# Side-chain swaps in a minibinder against a DUF669 protein

The target is a DUF669 domain-containing protein from Planococcaceae: MGFKINFDEENTSKGFELVEEGKYEATILNAKAEVFEGNPNIAFDVEIRSDVNQPHQGAKVLFNTLYLTSTVEEYKENTEKKRNSFLVACGYKGKQNLDLDEVVRNILGKSVLVYIKHKPSKKDPNQKFANVSFVAESKVNPPVPQGPPIVVGDDDLPF

The starting binder has 82 residues: SEELISRLEFFIEKALYFMQNRASMSEEERREMLRQLKNEFEELKGAYLKSPPPVFEPDSPDPEEKVGYYYQFARRVIERLQ

In silico complex, binder last:
Amino acid sequence: MGFKINFDEENTSKGFELVEEGKYEATILNAKAEVFEGNPNIAFDVEIRSDVNQPHQGAKVLFNTLYLTSTVEEYKENTEKKRNSFLVACGYKGKQNLDLDEVVRNILGKSVLVYIKHKPSKKDPNQKFANVSFVAESKVNPPVPQGPPIVVGDDDLPF
Amino acid sequence: SEELISRLEFFIEKALYFMQNRASMSEEERREMLRQLKNEFEELKGAYLKSPPPVFEPDSPDPEEKVGYYYQFARRVIERLQ
Repeated sequence: MGFKINFDEENTSKGFELVEEGKYEATILNAKAEVFEGNPNIAFDVEIRSDVNQPHQGAKVLFNTLYLTSTVEEYKENTEKKRNSFLVACGYKGKQNLDLDEVVRNILGKSVLVYIKHKPSKKDPNQKFANVSFVAESKVNPPVPQGPPIVVGDDDLPF
Repeated sequence: SEELISRLEFFIEKALYFMQNRASMSEEERREMLRQLKNEFEELKGAYLKSPPPVFEPDSPDPEEKVGYYYQFARRVIERLQ
């Protein structure tokens, strides 16, 4: 028995590639509660799902922020609406009070639809950082269990 | 300011390059690069704290909110490298 390596120079891990602007099915990889200048937020990473036919499979978009509220009244309503949309995308339902530490643990591994935007640089238009600008409910069924059910083709069935 | 944003962008690019490529570096190279990045970040932190921006929206055109975005990004990158 000889094992043959199916080598493809172009089918390699790409590391930190720049994800183009658009919508992608993704998985939440990491989440951490933080406070920045008095504003509570969730820091999170996502990975573009490889089990969905889309560009950038396996690529990661790191260091995203979900603000939970705002100390600036002008921004508060929109910030909290985006937060609620994120939580709905992660499976939360109804009207309830949520513990932030439990939320952070519960959203890990969730499948969501992420909107990717680039932050422009006025100094160098080729110097860009992708970020998640919005998170919506996934439009694709979750990953199925591996393999079909084992078929018991058995002529020994009783009777 | 735009100068601080540019310094933060440059720092982030350098730190992400290190994060991506550190597995192929020697222990000595990794130690020295991390030391340099830590020192550079402390200078950027000092500059940021002298004139911190208000809370920002990710899509806001306000330059002061963009400085906060890049500072948070830079801080998170250096924290993950440690």

The site combines target strands bearing E34, F36, Y67 and F129, loops bearing F63, K122 and K123, and a helix bearing Y75. The binder meets it mainly through helix 1, helix 3 and the loop before helix 3. All structures and binding effects here are computed, not measured in a laboratory.

Each trial is compared with the working design, the best so far. Swapped residues always belong to the binder.

## Trial 1: F73->M

What happens when methionine replaces this ring in helix 3?

Result: Predicted binding is greatly improved, and the swap is kept. F73 touches target F63, whereas M73 reaches both F63 and F129. A flexible, nonpolar chain probably fits better between these rings, though contacts also shift elsewhere.

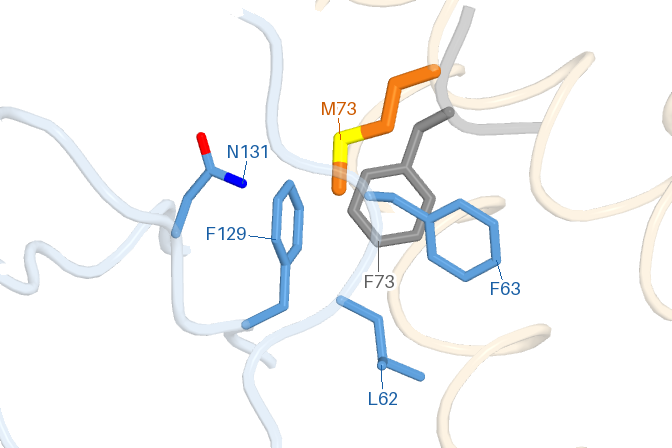
F73->M near target F63 and F129, with the old side chain gray, the new one orange and target residues blue. In every panel, a dashed line is a polar contact in that particular model; the text follows the consensus of the predictions, so the two can differ.

## Trial 2: Q72->F/R75->Q

How does helix 3 fare with a ring added and a charge removed?

Result: Predicted affinity is far lower. F72 still lies against target F36 but cannot make glutamine's hydrogen bonds to target N41 and Y67. Q75 gives up the salt bridge to target E34. Either loss could matter.

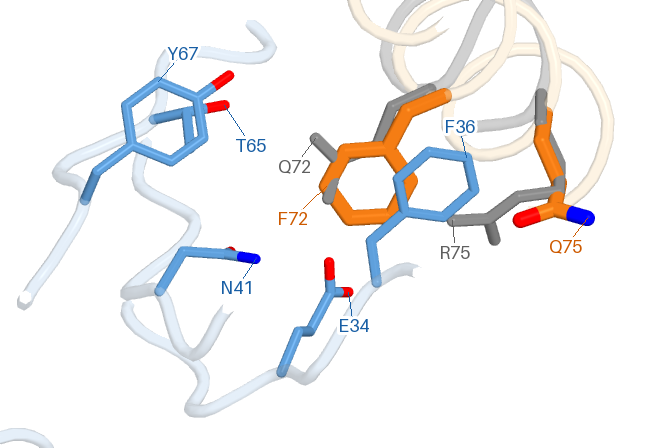
Q72->F/R75->Q beside target E34, F36, N41 and Y67.

## Trial 3: P58->W/R76->N

What about tryptophan in the loop and asparagine in helix 3?

Result: Predicted affinity decreases sharply. W58 trades target Y67 for N39. R76 forms a salt bridge with target E34 and hydrogen bonds with N41 and T65; the shorter N76 hydrogen-bonds only to E34. The lost network is a plausible cause, but the swaps are not separated.

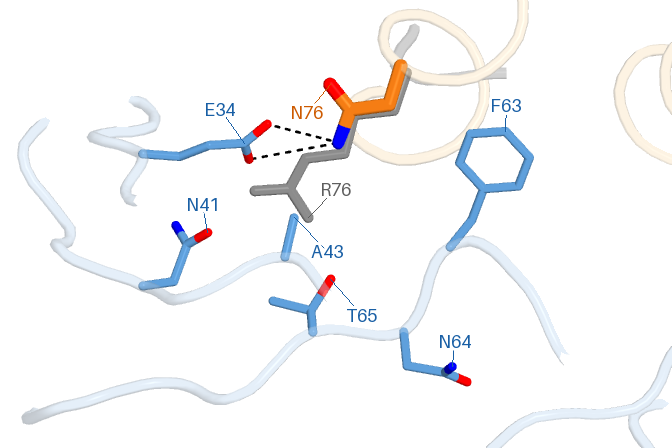
R76->N among target E34, N41, F63 and T65.

## Trial 4: S60->A

Does removing a hydroxyl from the loop matter?

Result: Predicted binding is reduced. A60 rests against target Y75, which serine only grazes, while binder F10 loses target Q127. These contacts do not clearly explain the decline.

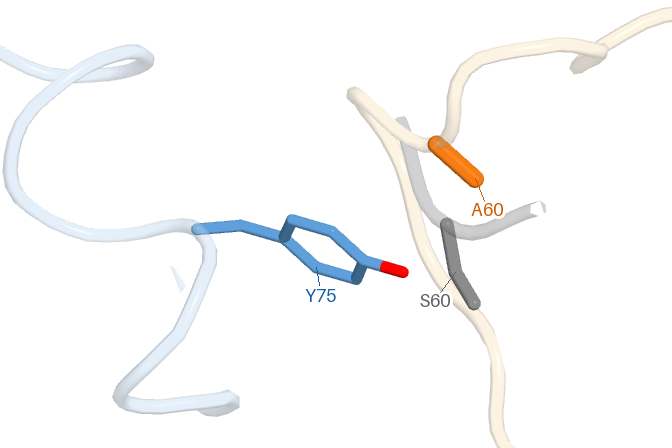
S60->A next to target Y75.

## Trial 5: F10->E/E13->F

What if a ring and an acid trade places in helix 1?

Result: Predicted affinity increases, and both swaps join the working design. F10 touches target Q127, whereas E10 forms a salt bridge with target K123. F13 lies against target Q127 and K128, as glutamate does. The new charge pair may help, but neither swap is tested alone.

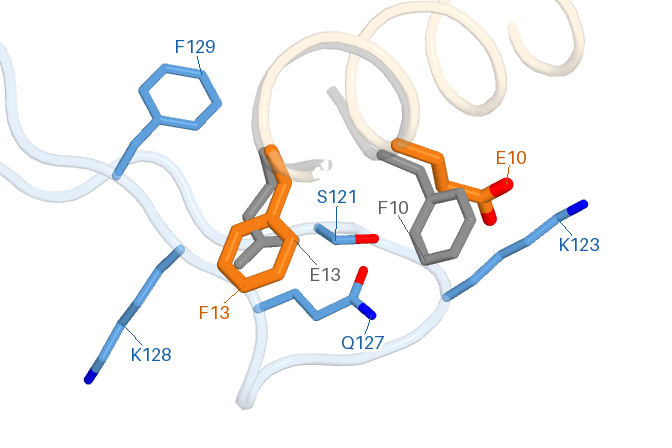
F10->E/E13->F near target K123, Q127 and K128.

## Trial 6: Y71->W

How does a larger ring do in helix 3?

Result: Predicted affinity is lower. Both rings lean on target F36. Elsewhere, binder E65 gains a hydrogen bond to target Y75 while binder D59 loses that residue. The extra bulk may nudge the fit, but the contacts leave the cause unclear.

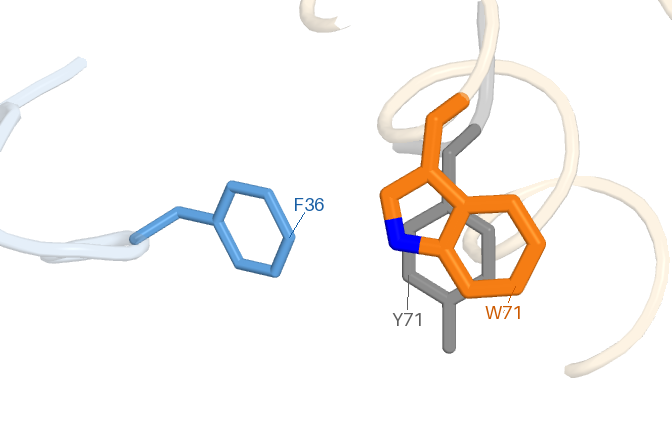
Y71->W against target F36.

## Trial 7: D59->G/V77->I

What follows from glycine in the loop and isoleucine in helix 3?

Result: Predicted affinity decreases. D59 rests on target Y75, which G59 merely brushes, and binder E57 loses its hydrogen bond to target S70. I77 keeps valine's contact with target F63. Glycine may loosen the loop, though isoleucine could also contribute.

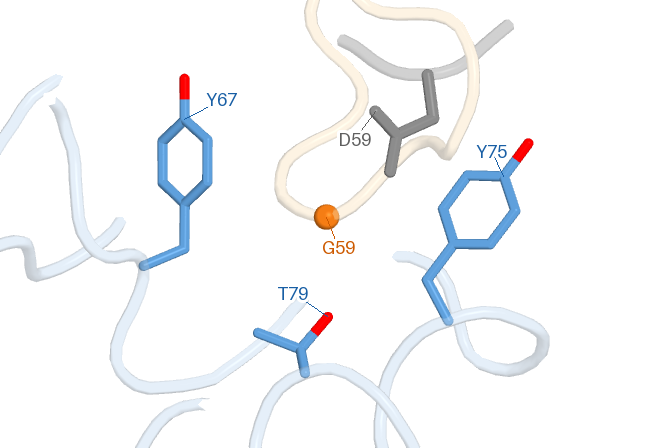
D59->G near target Y67, Y75 and T79, with the old binder laid onto the new pose.

## Trial 8: D59->E

Does lengthening this loop acid make a difference?

Result: Predicted binding is essentially unchanged, so D59 stays. E59 keeps the contact with target Y75 and adds a salt bridge to target K82. Solvent-exposed charge pairs often contribute little, which may apply here.

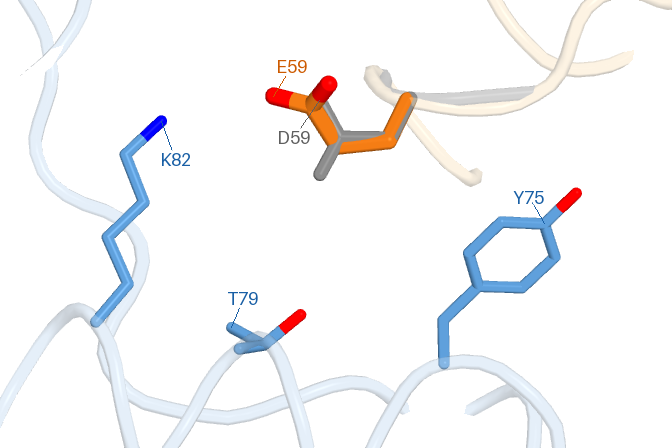
D59->E beside target Y75 and K82.

## Trial 9: Q72->N

What does shortening this helix 3 amide do?

Result: Predicted binding is reduced. N72 still touches target F36 but loses the hydrogen bonds to target N41 and Y67. Phenylalanine loses them too, suggesting that this position needs both a polar tip and glutamine's reach.

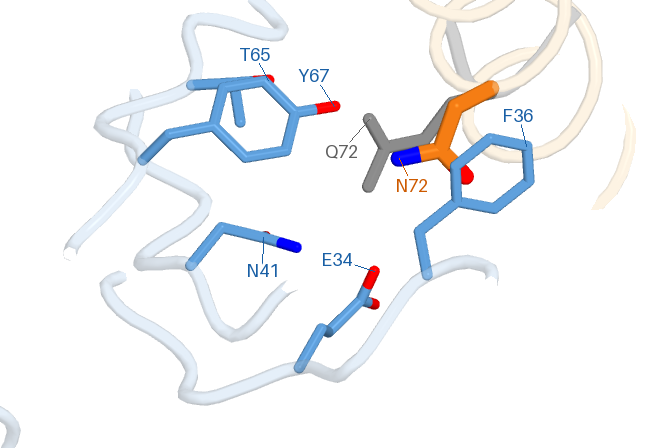
Q72->N near target F36, N41 and Y67.

## Trial 10: E57->F/R80->Y

How do rings fare in place of charges in the loop and helix 3?

Result: Predicted affinity is much lower. F57 stays against target Y75 but lacks the hydrogen bond to target S70. Y80 keeps target F63 and adds L62, yet forfeits the salt bridge to target D45. The added nonpolar contact apparently cannot repay these losses.

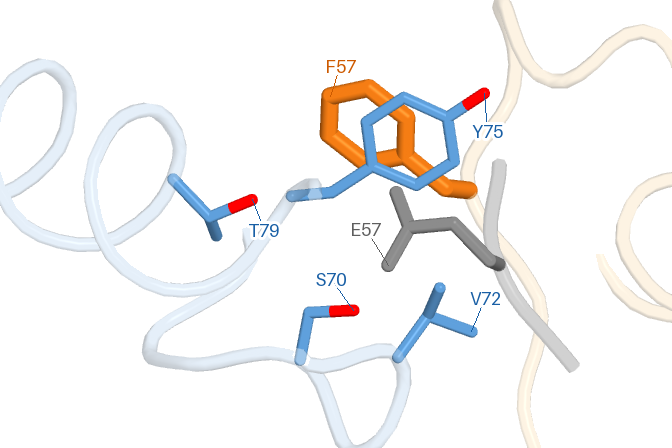
E57->F near target S70 and Y75.

## Trial 11: F13->H/F56->A

What if phenylalanines in helix 1 and the loop become histidine and alanine?

Result: Predicted binding is greatly reduced. H13 retains target Q127 and K128 and adds S121 and F129. F56 spreads over target F36, E37, N39 and Y67, whereas A56 holds no lasting contact. The binder shifts, plausibly because its loop loses an anchor, although histidine may share responsibility.

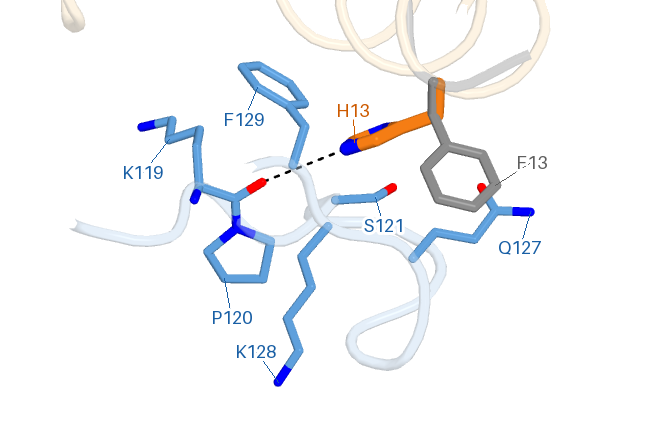
F13->H near target S121, Q127, K128 and F129.

## Trial 12: P58->Q/M73->K

How do polar side chains do at these loop and helix 3 positions?

Result: Predicted affinity decreases steeply. Q58 keeps target Y67 and adds a hydrogen bond to target N39, but lacks proline's rigidity. K73 keeps target F129 while exchanging nonpolar contact with target F63 for a hydrogen bond to its backbone. A charge between these rings is probably costly, and a looser loop may be too.

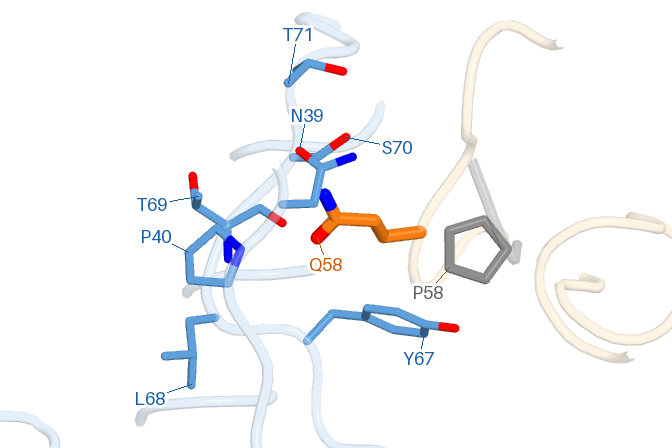
P58->Q beside target N39 and Y67.

## Trial 13: F56->I/E57->D

What comes of shrinking neighboring loop residues?

Result: Predicted affinity is lower. Of phenylalanine's partners, I56 only skims target Y67. D57 loses glutamate's hold on target S70 and Y75. Both side chains seem too short, though their separate costs are unknown.

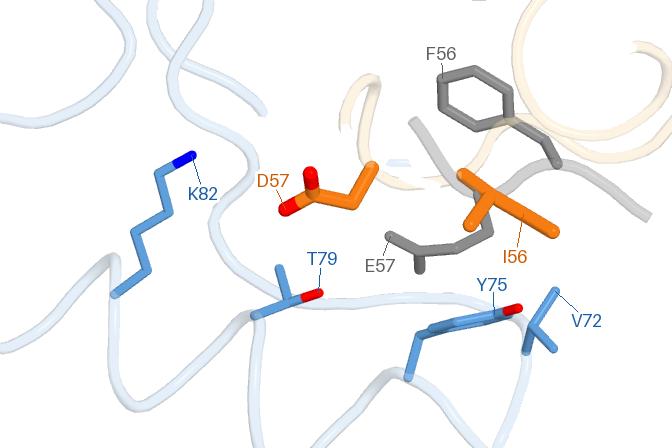
F56->I/E57->D near target V72, Y75 and T79, with the old binder laid onto the new pose.

## Trial 14: Q20->F

What does a ring do late in helix 1?

Result: Predicted binding stays about the same, and Q20 is retained. F20 keeps the contact with target F16 and also reaches L62. Extra nonpolar contact seems to count for little at this edge.

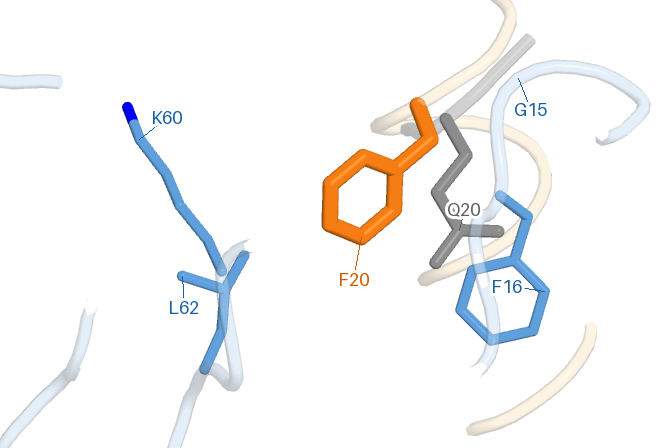
Q20->F beside target F16 and L62.

## Trial 15: E2->F

And a ring at the start of helix 1?

Result: Predicted affinity hardly moves, so E2 remains. Its salt bridge with target K122 gives way to a glancing contact, suggesting that this charge pair is dispensable.

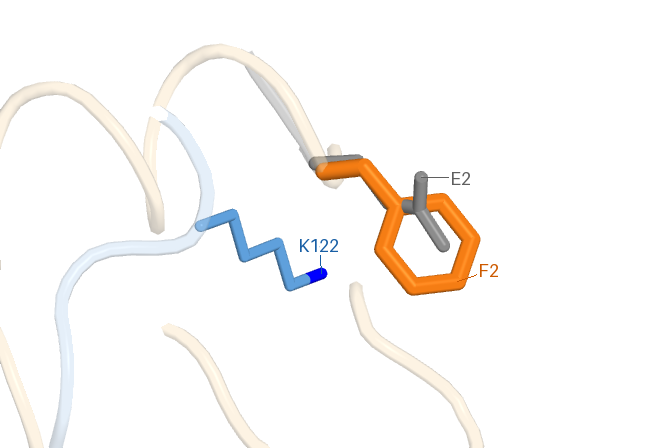
E2->F near target K122.

## Trial 16: Q72->W/R80->I

How does helix 3 respond to tryptophan and isoleucine here?

Result: Predicted binding is severely reduced. The binder cannot be placed reliably, so its new contacts are unknown. The swaps remove the glutamine that bonds to target N41 and Y67 and the arginine paired with target D45, and either may contribute.

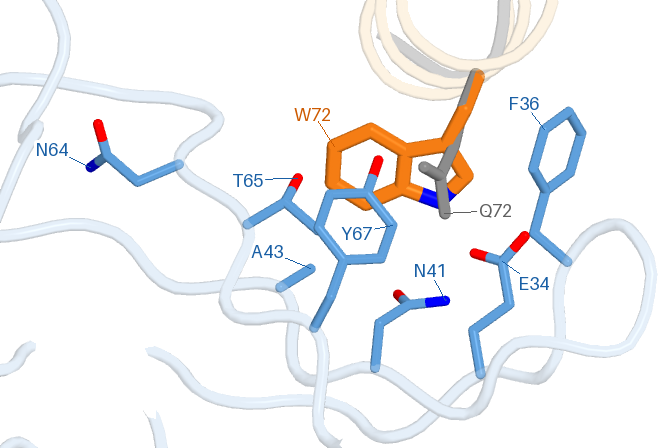
Q72->W near target F36, N41 and Y67, with the variant laid onto the earlier design's pose.

## Trial 17: E9->N/I12->M

What about asparagine and methionine midway along helix 1?

Result: Predicted affinity decreases. E9 only grazes the target, whereas N9 hydrogen-bonds to the backbone of target P120. M12 meets target F129, as isoleucine does. Farther off, the binder's loop loses contacts with target S70 and Y75 but gains V72. The local contacts do not explain the decline.

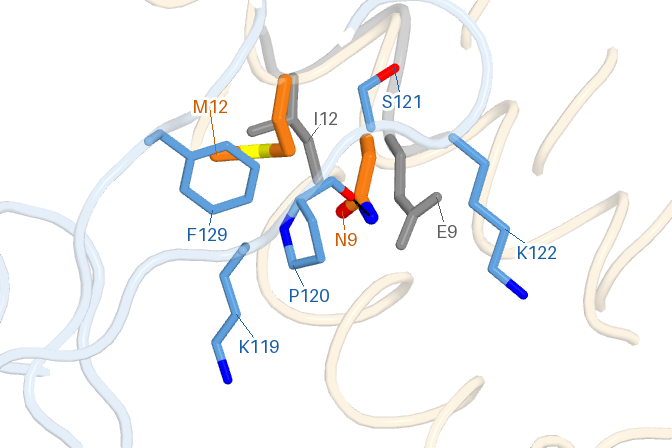
E9->N/I12->M near target P120 and F129.

## The resulting design

The best design comes from trial 5 and carries F10->E/E13->F/F73->M. Its interface is modelled with confidence, and its predicted affinity is far higher than the starting binder's.

Its sequence is: SEELISRLEEFIFKALYFMQNRASMSEEERREMLRQLKNEFEELKGAYLKSPPPVFEPDSPDPEEKVGYYYQMARRVIERLQ

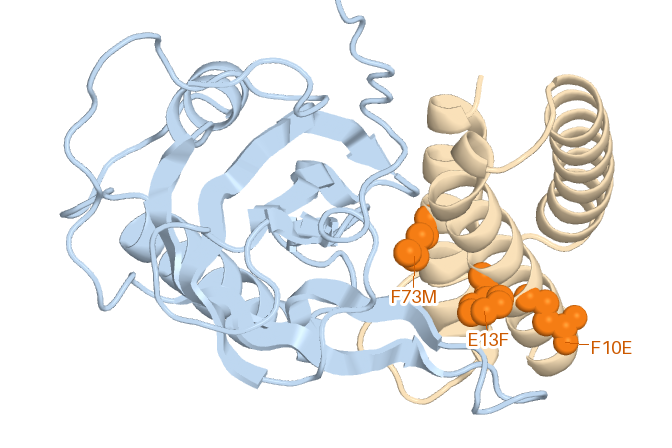
The final complex, with the target pale blue, the binder pale orange and side chains that differ from the start as orange spheres.

## What does this target want from a binder?

The predictions favor a flexible, nonpolar M73 against target F63 and F129, with binder I12, L16 and V77 covering the same patch. Beside it, they favor long polar side chains: Q72 for target N41 and Y67, R75 and R76 for target E34, and R80 for target D45. Only Q72 among these is tested alone.

In the binder's loop, paired swaps point to a broad ring at 56, proline at 58 and a glutamate at 57 that reaches target S70. Helix 1 does better with E10, facing target K123, and F13 together. Positions 2 and 20 tolerate phenylalanine, and 59 accepts either acid.

The predictions argue against shortening Q72, trading the polar network for nonpolar bulk, shrinking F56, placing a charge at 73, or adopting Y71->W or S60->A. An extra contact alone is no assurance of higher predicted affinity.